The starting design was a helical minibinder that laid its second and third helices across a sheet of the target, a DUF3168 domain-containing protein from Actinoplanes. Every structure and binding outcome here was computed, not measured.

Target: MITEHAAPVLAALRGIANPALTVSDGPADPQNPPDLPYVVPYISIDVPDAVSFEEAYDKVTCTIAVHSVAGNSDAVRRVADRVLAALLGLRPVIPGRDCSRIRRVDGQPPDWDRSTGRLLVWQVDVFEYETLPG

Starting binder: MYEELIRILERYAGDDIHLRILYRTLVRFYRRYQAALEESEDEEDRERIRRRIRLYINNFKQALRQFIRANKNLTELRREYEELAA

Computed backbone of the complex, before any changes:
Amino acid sequence: MITEHAAPVLAALRGIANPALTVSDGPADPQNPPDLPYVVPYISIDVPDAVSFEEAYDKVTCTIAVHSVAGNSDAVRRVADRVLAALLGLRPVIPGRDCSRIRRVDGQPPDWDRSTGRLLVWQVDVFEYETLPG
Amino acid sequence: MYEELIRILERYAGDDIHLRILYRTLVRFYRRYQAALEESEDEEDRERIRRRIRLYINNFKQALRQFIRANKNLTELRREYEELAA
């Protein structure tokens, strides 16, 4: 179930072009990180425990936390903008499910670290979409 | 579960920059949503906040699982995560 919900999101991010954006499906090895800039999407699903009517049992919420990583604040903001352009308003296609459009529901401002000997800046943008059988 | 997840990440955040990113991100989300929950006076609003917290915990657990799968050197982290997820 999570694979089906993740696939269209990963495809949208991997489809970013001119220039292509490096997408790491999961965390990069710190010994072999991708070249900056890159994004790491963390994708999860939630199925409600409580059943209220015929819907609650089958409704799926997909949460997409995208970590944009770059060498400075300007660069991270530009990467995050490209992520927004690719995901915001997209209606994923999943066989057998009616999907909502992806919306941005939260985020965190840029944060930084210098402990690796170079400046690393990242920004988190959180997106969400919902699916029902259909 | 929040505090347990934060404690686990805190122990390993110094070893890996991406674990540090997850740790700092989780702490920033947790503090903001806990404050919102404590300030809320409407039960409908509190339930929405609790739902958001649950969604984020699930997301961070999944992210941590991906770290564990990707890095074989995190044996102790794997064990602690499996106990937490059980």

Helix 2 covered the target's Trp122, Val124 and Val126, with arginines reaching Asp106, Asp111 and Asp113. Helix 3 ran past the target's Tyr42, Ser44 and Asp46. Each mutant was made from, and compared with, the best design so far. Below, mutated residues are the binder's, and the partners they touch are the target's.

The first mutant combined Leu22→Arg and Arg54→Glu. Leu22 had rested on Tyr42, and Arg54 had paired with Asp46. The predicted effect was strongly negative, and no reliable pose emerged. Burying a charge beside Tyr42 or facing Asp46 with another acid could each be responsible.

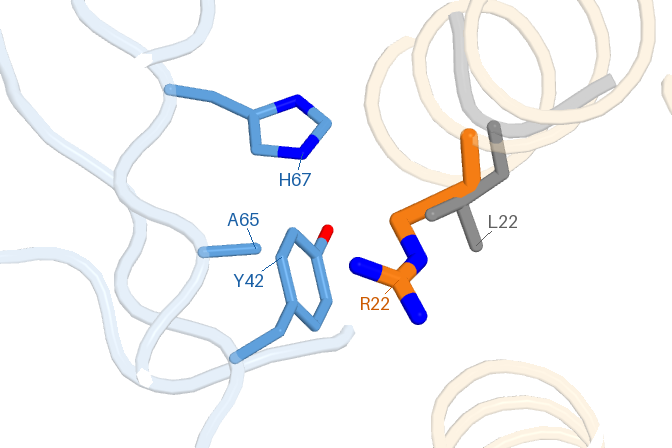
Leu22→Arg near Tyr42, Ala65 and His67, with the old side chain gray, the new one orange and target residues blue. Only one of the repeated predictions is pictured each time, with dashes for its possible hydrogen bonds; the text counts only contacts that most of the models share.

Next came Thr25→His and Arg51→Gln. Thr25 had sat against His67 and Val124, while Arg51 had bonded to Thr61, Glu128 and Glu130. This was predicted to diminish binding. His25 touched Gln108 and Val124, but Gln51 found no lasting partner. Lost charge pairing and crowding by the histidine were both plausible causes.

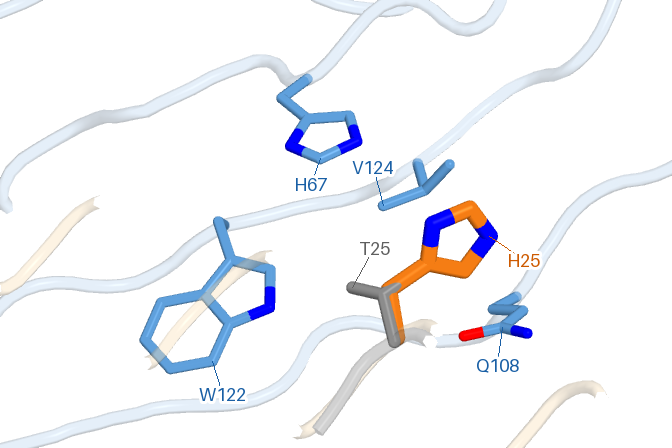
Thr25→His near His67, Gln108, Trp122 and Val124.

Leu22→Phe and Leu55→Gln replaced leucines lying against Tyr42 and against Asp46 and Thr61, respectively. The pair was predicted to be deleterious. Phe22 added contact with His67, but Gln55 only grazed the target, and the binder's Arg51 lost its partners. A polar side chain probably filled Leu55's place poorly.

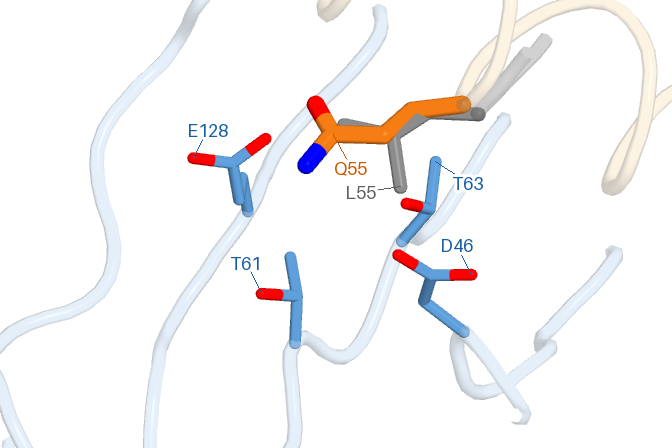
Leu55→Gln near Asp46, Thr61, Thr63 and Glu128.

Phe29→Leu and Tyr33→Arg removed neighbouring aromatics. Phe29 had covered Asp106, Gln108, Val124 and Val126, and Tyr33 had hydrogen-bonded to Asp106. Predicted binding fell sharply, with no dependable placement of the binder. Leucine may have been too small for the valine patch, though Tyr33's loss could also have mattered.

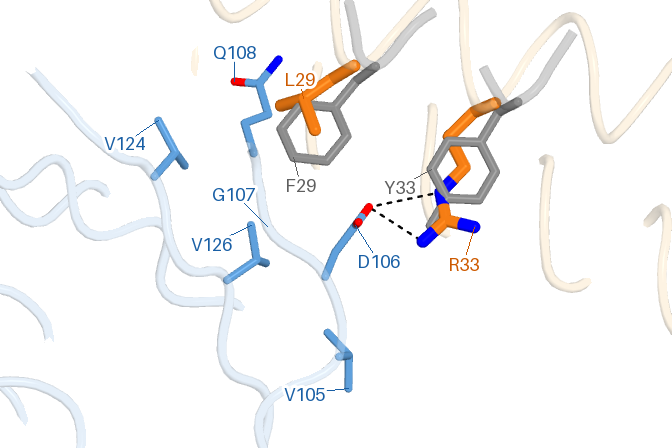
Phe29→Leu and Tyr33→Arg near Asp106, Gln108, Val124 and Val126.

Tyr33→Met, Leu55→Phe, Gln62→Leu and Gln66→Phe changed residues touching Asp106, Asp46/Thr61, Ile2/Ser44 and Gly26, respectively. The predicted effect was heavily negative. Phe55 lay over Ser44, Thr63 and Ala65, and Phe66 reached the Pro27 loop, but Met33 and Leu62 made only glancing contact. The added hydrophobic surface apparently could not replace the original fit.

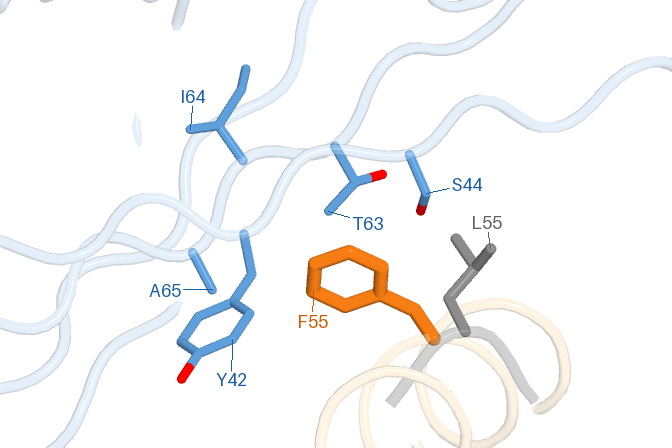
Leu55→Phe near Ser44, Thr63 and Ala65, with the old binder overlaid on the new pose.

Another mutant carried Asp16→Glu, Arg51→Lys, Arg52→His and Ala63→Ser. Asp16 had touched Pro30, Ala63 had touched Tyr42, and both arginines had paired with Glu128. It was predicted to diminish binding. Glu16 and Ser63 kept their contacts, but Lys51 and His52 disengaged, as did the binder's Tyr56. Weaker anchoring at this acidic edge seemed the likeliest cause.

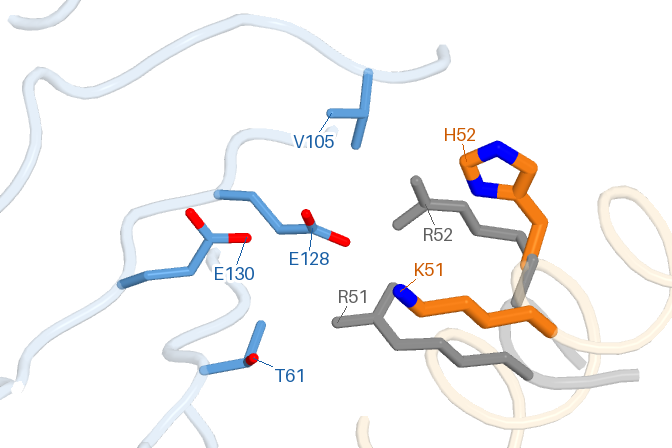
Arg51→Lys and Arg52→His near Thr61, Val105, Glu128 and Glu130.

Ile17→Ser, Ile21→Met, Arg28→Lys and Arg52→Leu came together. The old residues had contacted Asp113/Leu120, Trp122, Gln108/Pro109/Asp111 and Val105/Glu128, respectively. They were predicted to be highly deleterious. The binder shifted, with Met21 adding Val69 and Lys28 keeping Asp111, while Ser17 and Leu52 hardly engaged. Losing grip at both ends may have caused the slip.

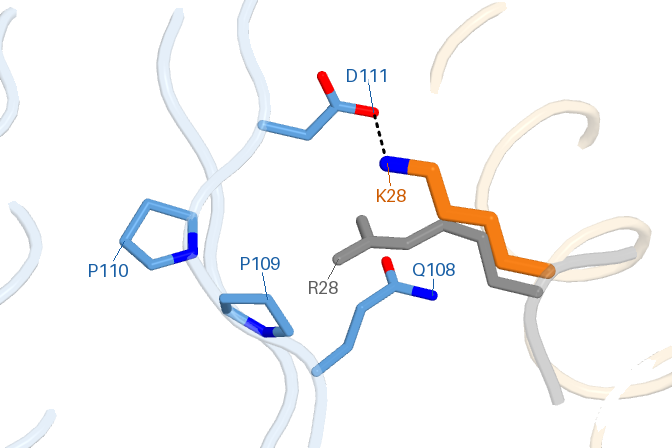
Arg28→Lys near Gln108, Pro109 and Asp111.

Arg24→Phe and Arg54→His removed salt bridges to Asp111 and Asp46, respectively. The prediction was neutral, and neither was kept. Phe24 settled on Trp122, His54 hydrogen-bonded to Asp46, and the binder's Arg51 switched from the glutamates to Asp46. These replacements probably offset the losses.

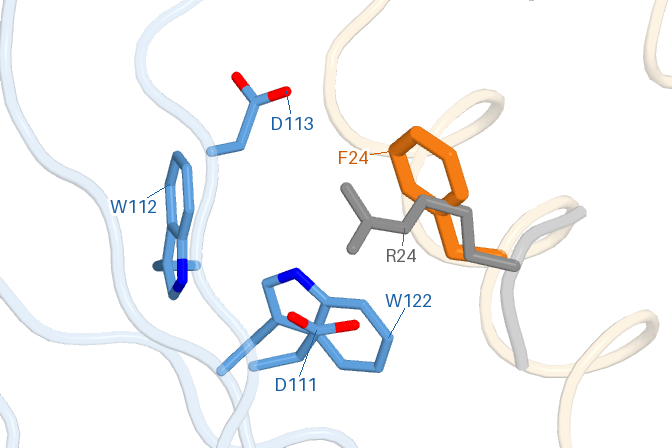
Arg24→Phe near Asp111, Trp112 and Trp122.

Leu22→Tyr and Arg32→Trp put large rings where the binder had met Tyr42 and paired with Asp106. This was predicted to diminish binding greatly. Tyr22 touched Tyr42 and His67, while Trp32 merely brushed Asp106. Bulk may have suited one or both sites badly.

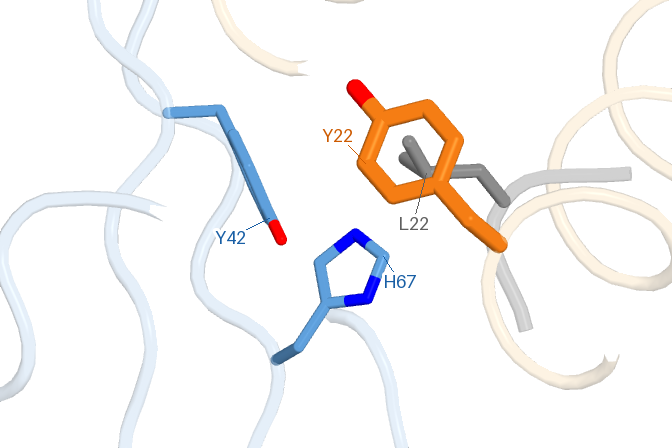
Leu22→Tyr near Tyr42 and His67.

Asp16→Val and Arg28→Ile altered the contact with Pro30 and an arginine spanning Gln108, Pro109 and Asp111. The predicted effect was negative. Val16 still touched Pro30, Ile28 kept only Gln108, and the binder's Phe29 lost Asp106 and Val124. The branched isoleucine may have disturbed that nearby packing.

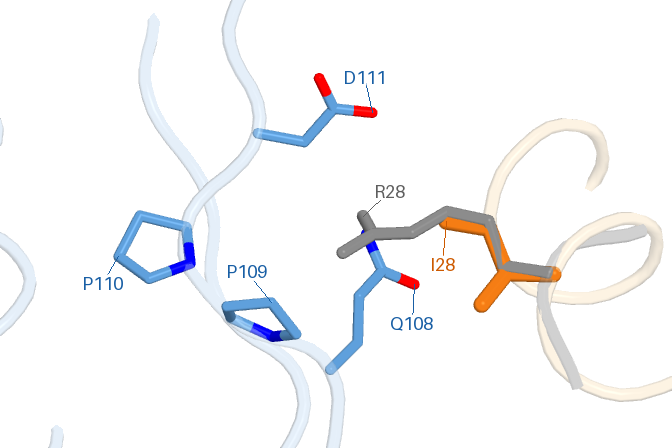
Arg28→Ile near Gln108, Pro109 and Asp111.

Ile21→Met, Arg32→Lys, Glu38→Arg and Ala70→Arg followed. Ile21 had touched Trp122, Arg32 had paired with Asp106, Glu38 had no regular partner, and Ala70 had skimmed Pro27. The set was predicted to boost binding, and all four were carried forward. Met21 spanned Val69 and Trp122, Lys32 kept Asp106, and Arg38 stayed unengaged. Arg70 hydrogen-bonded to the backbone of Pro27 and Ala28. The longer reach at 21 and 70 probably helped, though neither was tested alone.

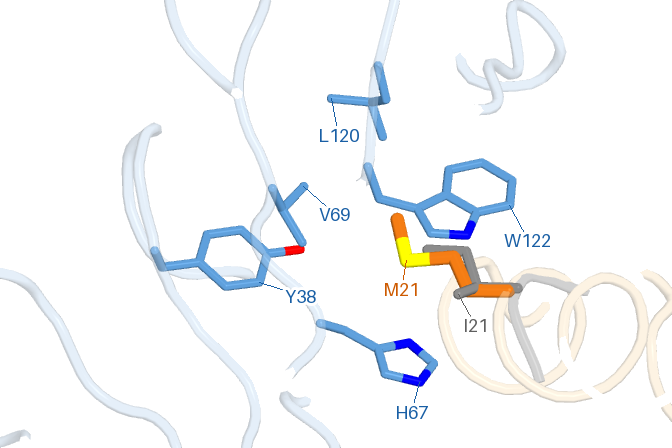
Ile21→Met near Val69, Leu120 and Trp122.

On that background came Lys32→Glu, Arg52→Lys, Tyr56→Leu and Gln62→Asn. Lys32 and Tyr56 had bonded to Asp106, Arg52 to Glu128, and Gln62 had touched Ile2 and Ser44. Predicted binding was essentially unchanged, and the mutant was set aside. Glu32 hydrogen-bonded to Gln108 despite sitting near Asp106, Leu56 lost contact, and Asn62 kept Ser44. Lys52 took over the Asp106 salt bridge, which may have compensated.

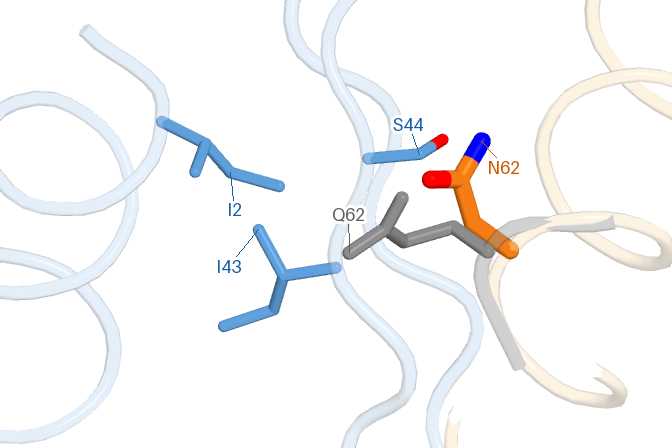
Gln62→Asn near Ile2, Ile43 and Ser44.

Arg24→Glu, Thr25→Glu, Lys32→Leu and Asn58→Ser changed residues contacting Asp111/Trp122, His67/Val124, Asp106 and Asp46, respectively. They were predicted to be severely deleterious, leaving no trustworthy pose. Adding acids while removing bases probably set helix 2 against the target's aspartates.

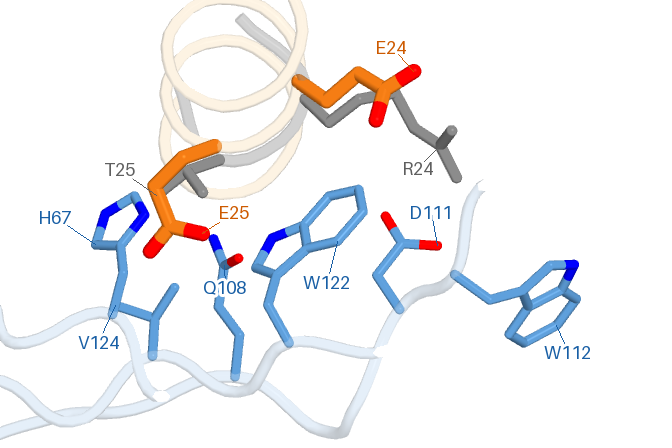
Thr25→Glu and Arg24→Glu, overlaid on the earlier pose, near His67, Asp111, Trp122 and Val124.

Arg28→Gly and Lys32→Arg affected the contacts with Gln108/Pro109/Asp111 and with Asp106. The predicted effect was negligible, so neither was retained. Gly28 scarcely met Gln108, while Arg32 held Asp106 and added a bond to the Gly107 backbone. Arg28 thus looked dispensable here, suggesting that lost contacts alone did not explain the earlier Ile28 result.

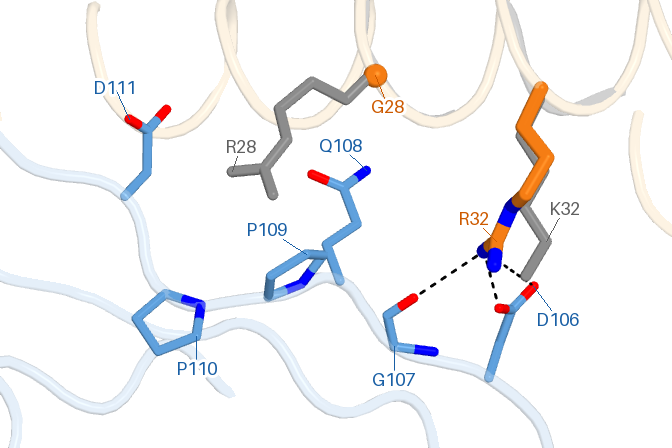
Arg28→Gly and Lys32→Arg near Asp106, Gly107, Gln108 and Asp111.

Met21→Leu, Leu22→Met, Phe29→Gln and Gln62→Thr were combined next. Met21 had spanned Val69 and Trp122, Leu22 had only grazed Tyr42 and His67, Phe29 had covered Val124 and Val126, and Gln62 had touched Ile2 and Ser44. The predicted effect was strongly negative, with no convincing complex. Losing the ring at 29 was again a suspect, though not the only one.

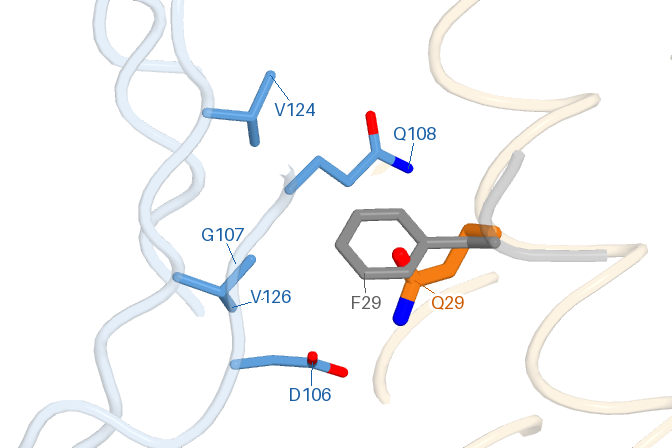
Phe29→Gln, overlaid on the earlier pose, near Asp106, Val124 and Val126.

Met21→Leu was also paired with Gln66→His, which changed a residue resting on Pro27. This was predicted to diminish binding substantially. His66 kept Pro27, but Leu21 touched only Trp122, and the binder's Thr25 lost Val124. Since the original isoleucine had also missed Val69, leucine's shape may have mattered beyond its reach, and His66 could not be excluded.

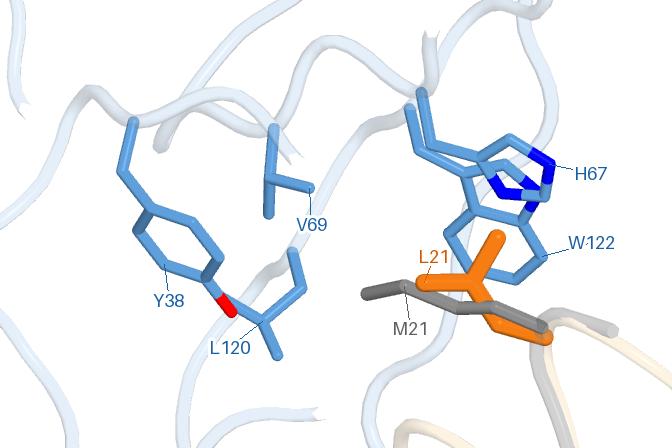
Met21→Leu near Val69, Leu120 and Trp122.

Arg20→Lys and Asn73→Gly changed an arginine bonded to Asp113 and Ser115 and a loop residue without a steady partner. The pair was predicted to be beneficial and joined the best design so far. Lys20 gave up Ser115 but lay against Asp113, keeping the salt bridge. Gly73 stayed off the target, while the binder's Arg70 traded Ala28 for the backbone of the target's Asp25. Glycine may have eased the loop, but the contacts did not clearly explain the gain.

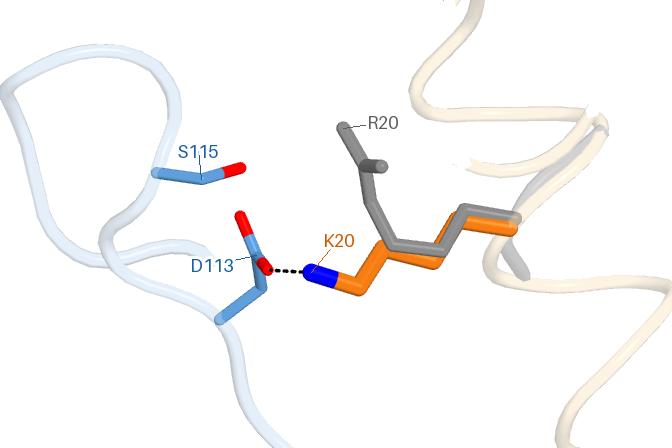
Arg20→Lys near Asp113 and Ser115.

Lys32→Gly and Asn59→His altered the Asp106 salt bridge and an asparagine hydrogen-bonded to Ser44 and the backbone of Tyr42 and Thr63. The prediction was markedly negative. Gly32 touched nothing consistently, and His59 kept Ser44 but lost the backbone bonds. The binder's Arg51, Arg54 and Leu55 also lost contacts, suggesting that the larger ring unsettled helix 3.

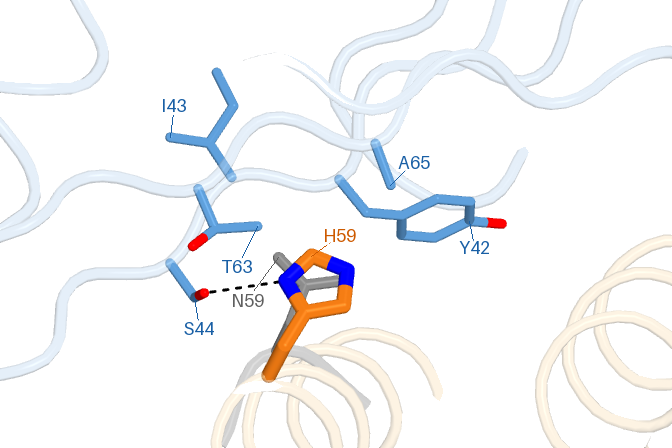
Asn59→His near Tyr42, Ser44 and Thr63.

Thr25→Asp and Asn59→Phe replaced the threonine on His67 and Val124 and that same asparagine. They were predicted to be deleterious. The new aspartate hydrogen-bonded to His67 and still touched Val124, while Phe59 lay on Tyr42 and Ala65. Packing probably could not substitute for the asparagine's hydrogen bonds, although the added charge may have contributed.

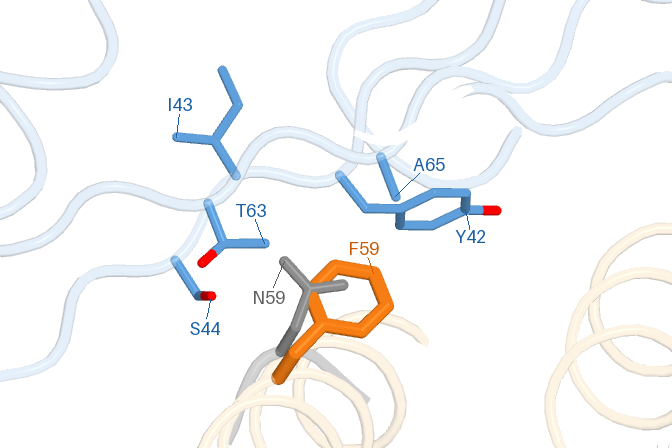
Asn59→Phe near Tyr42, Ser44, Thr63 and Ala65.

The best design overall carried Arg20→Lys, Ile21→Met, Arg32→Lys, Glu38→Arg, Ala70→Arg and Asn73→Gly. It had a confidently modelled interface and was predicted to bind better than the start.

Final binder: MYEELIRILERYAGDDIHLKMLYRTLVRFYRKYQAALRESEDEEDRERIRRRIRLYINNFKQALRQFIRRNKGLTELRREYEELAA

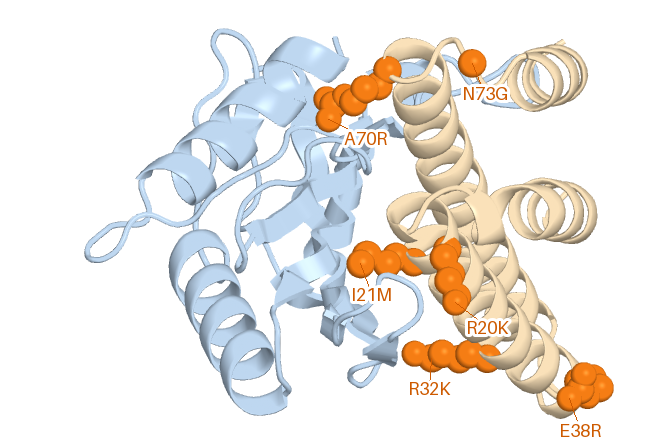
The final complex, with the target pale blue, the binder pale orange and side chains differing from the start as orange spheres.

Because mutations always came in groups, single-position lessons remain inferences. The predictions favored a snug core, with the binder's Met21 on the target's Val69 and Trp122, a small Thr25 by His67, Phe29 over Val124 and Val126, and leucines at 22 and 55 against Tyr42 and Thr61. They also favored side chains that bond to the target's backbone, namely Asn59 on the sheet and Arg70 at the Pro27 loop.

Around that core, the predictions favored basic binder residues at 20, 32, 51 and 52, facing the target's Asp113, Asp106, Glu130 and Glu128, with Tyr33 also bonding to Asp106. Individual salt bridges, including those from 24, 28, 32 and 54, could be traded when other contacts took over. They argued against enlarging 22, 25 or 59, losing the rings at 29 and 33, placing leucine at 21, or adding several acids opposite this already acidic surface.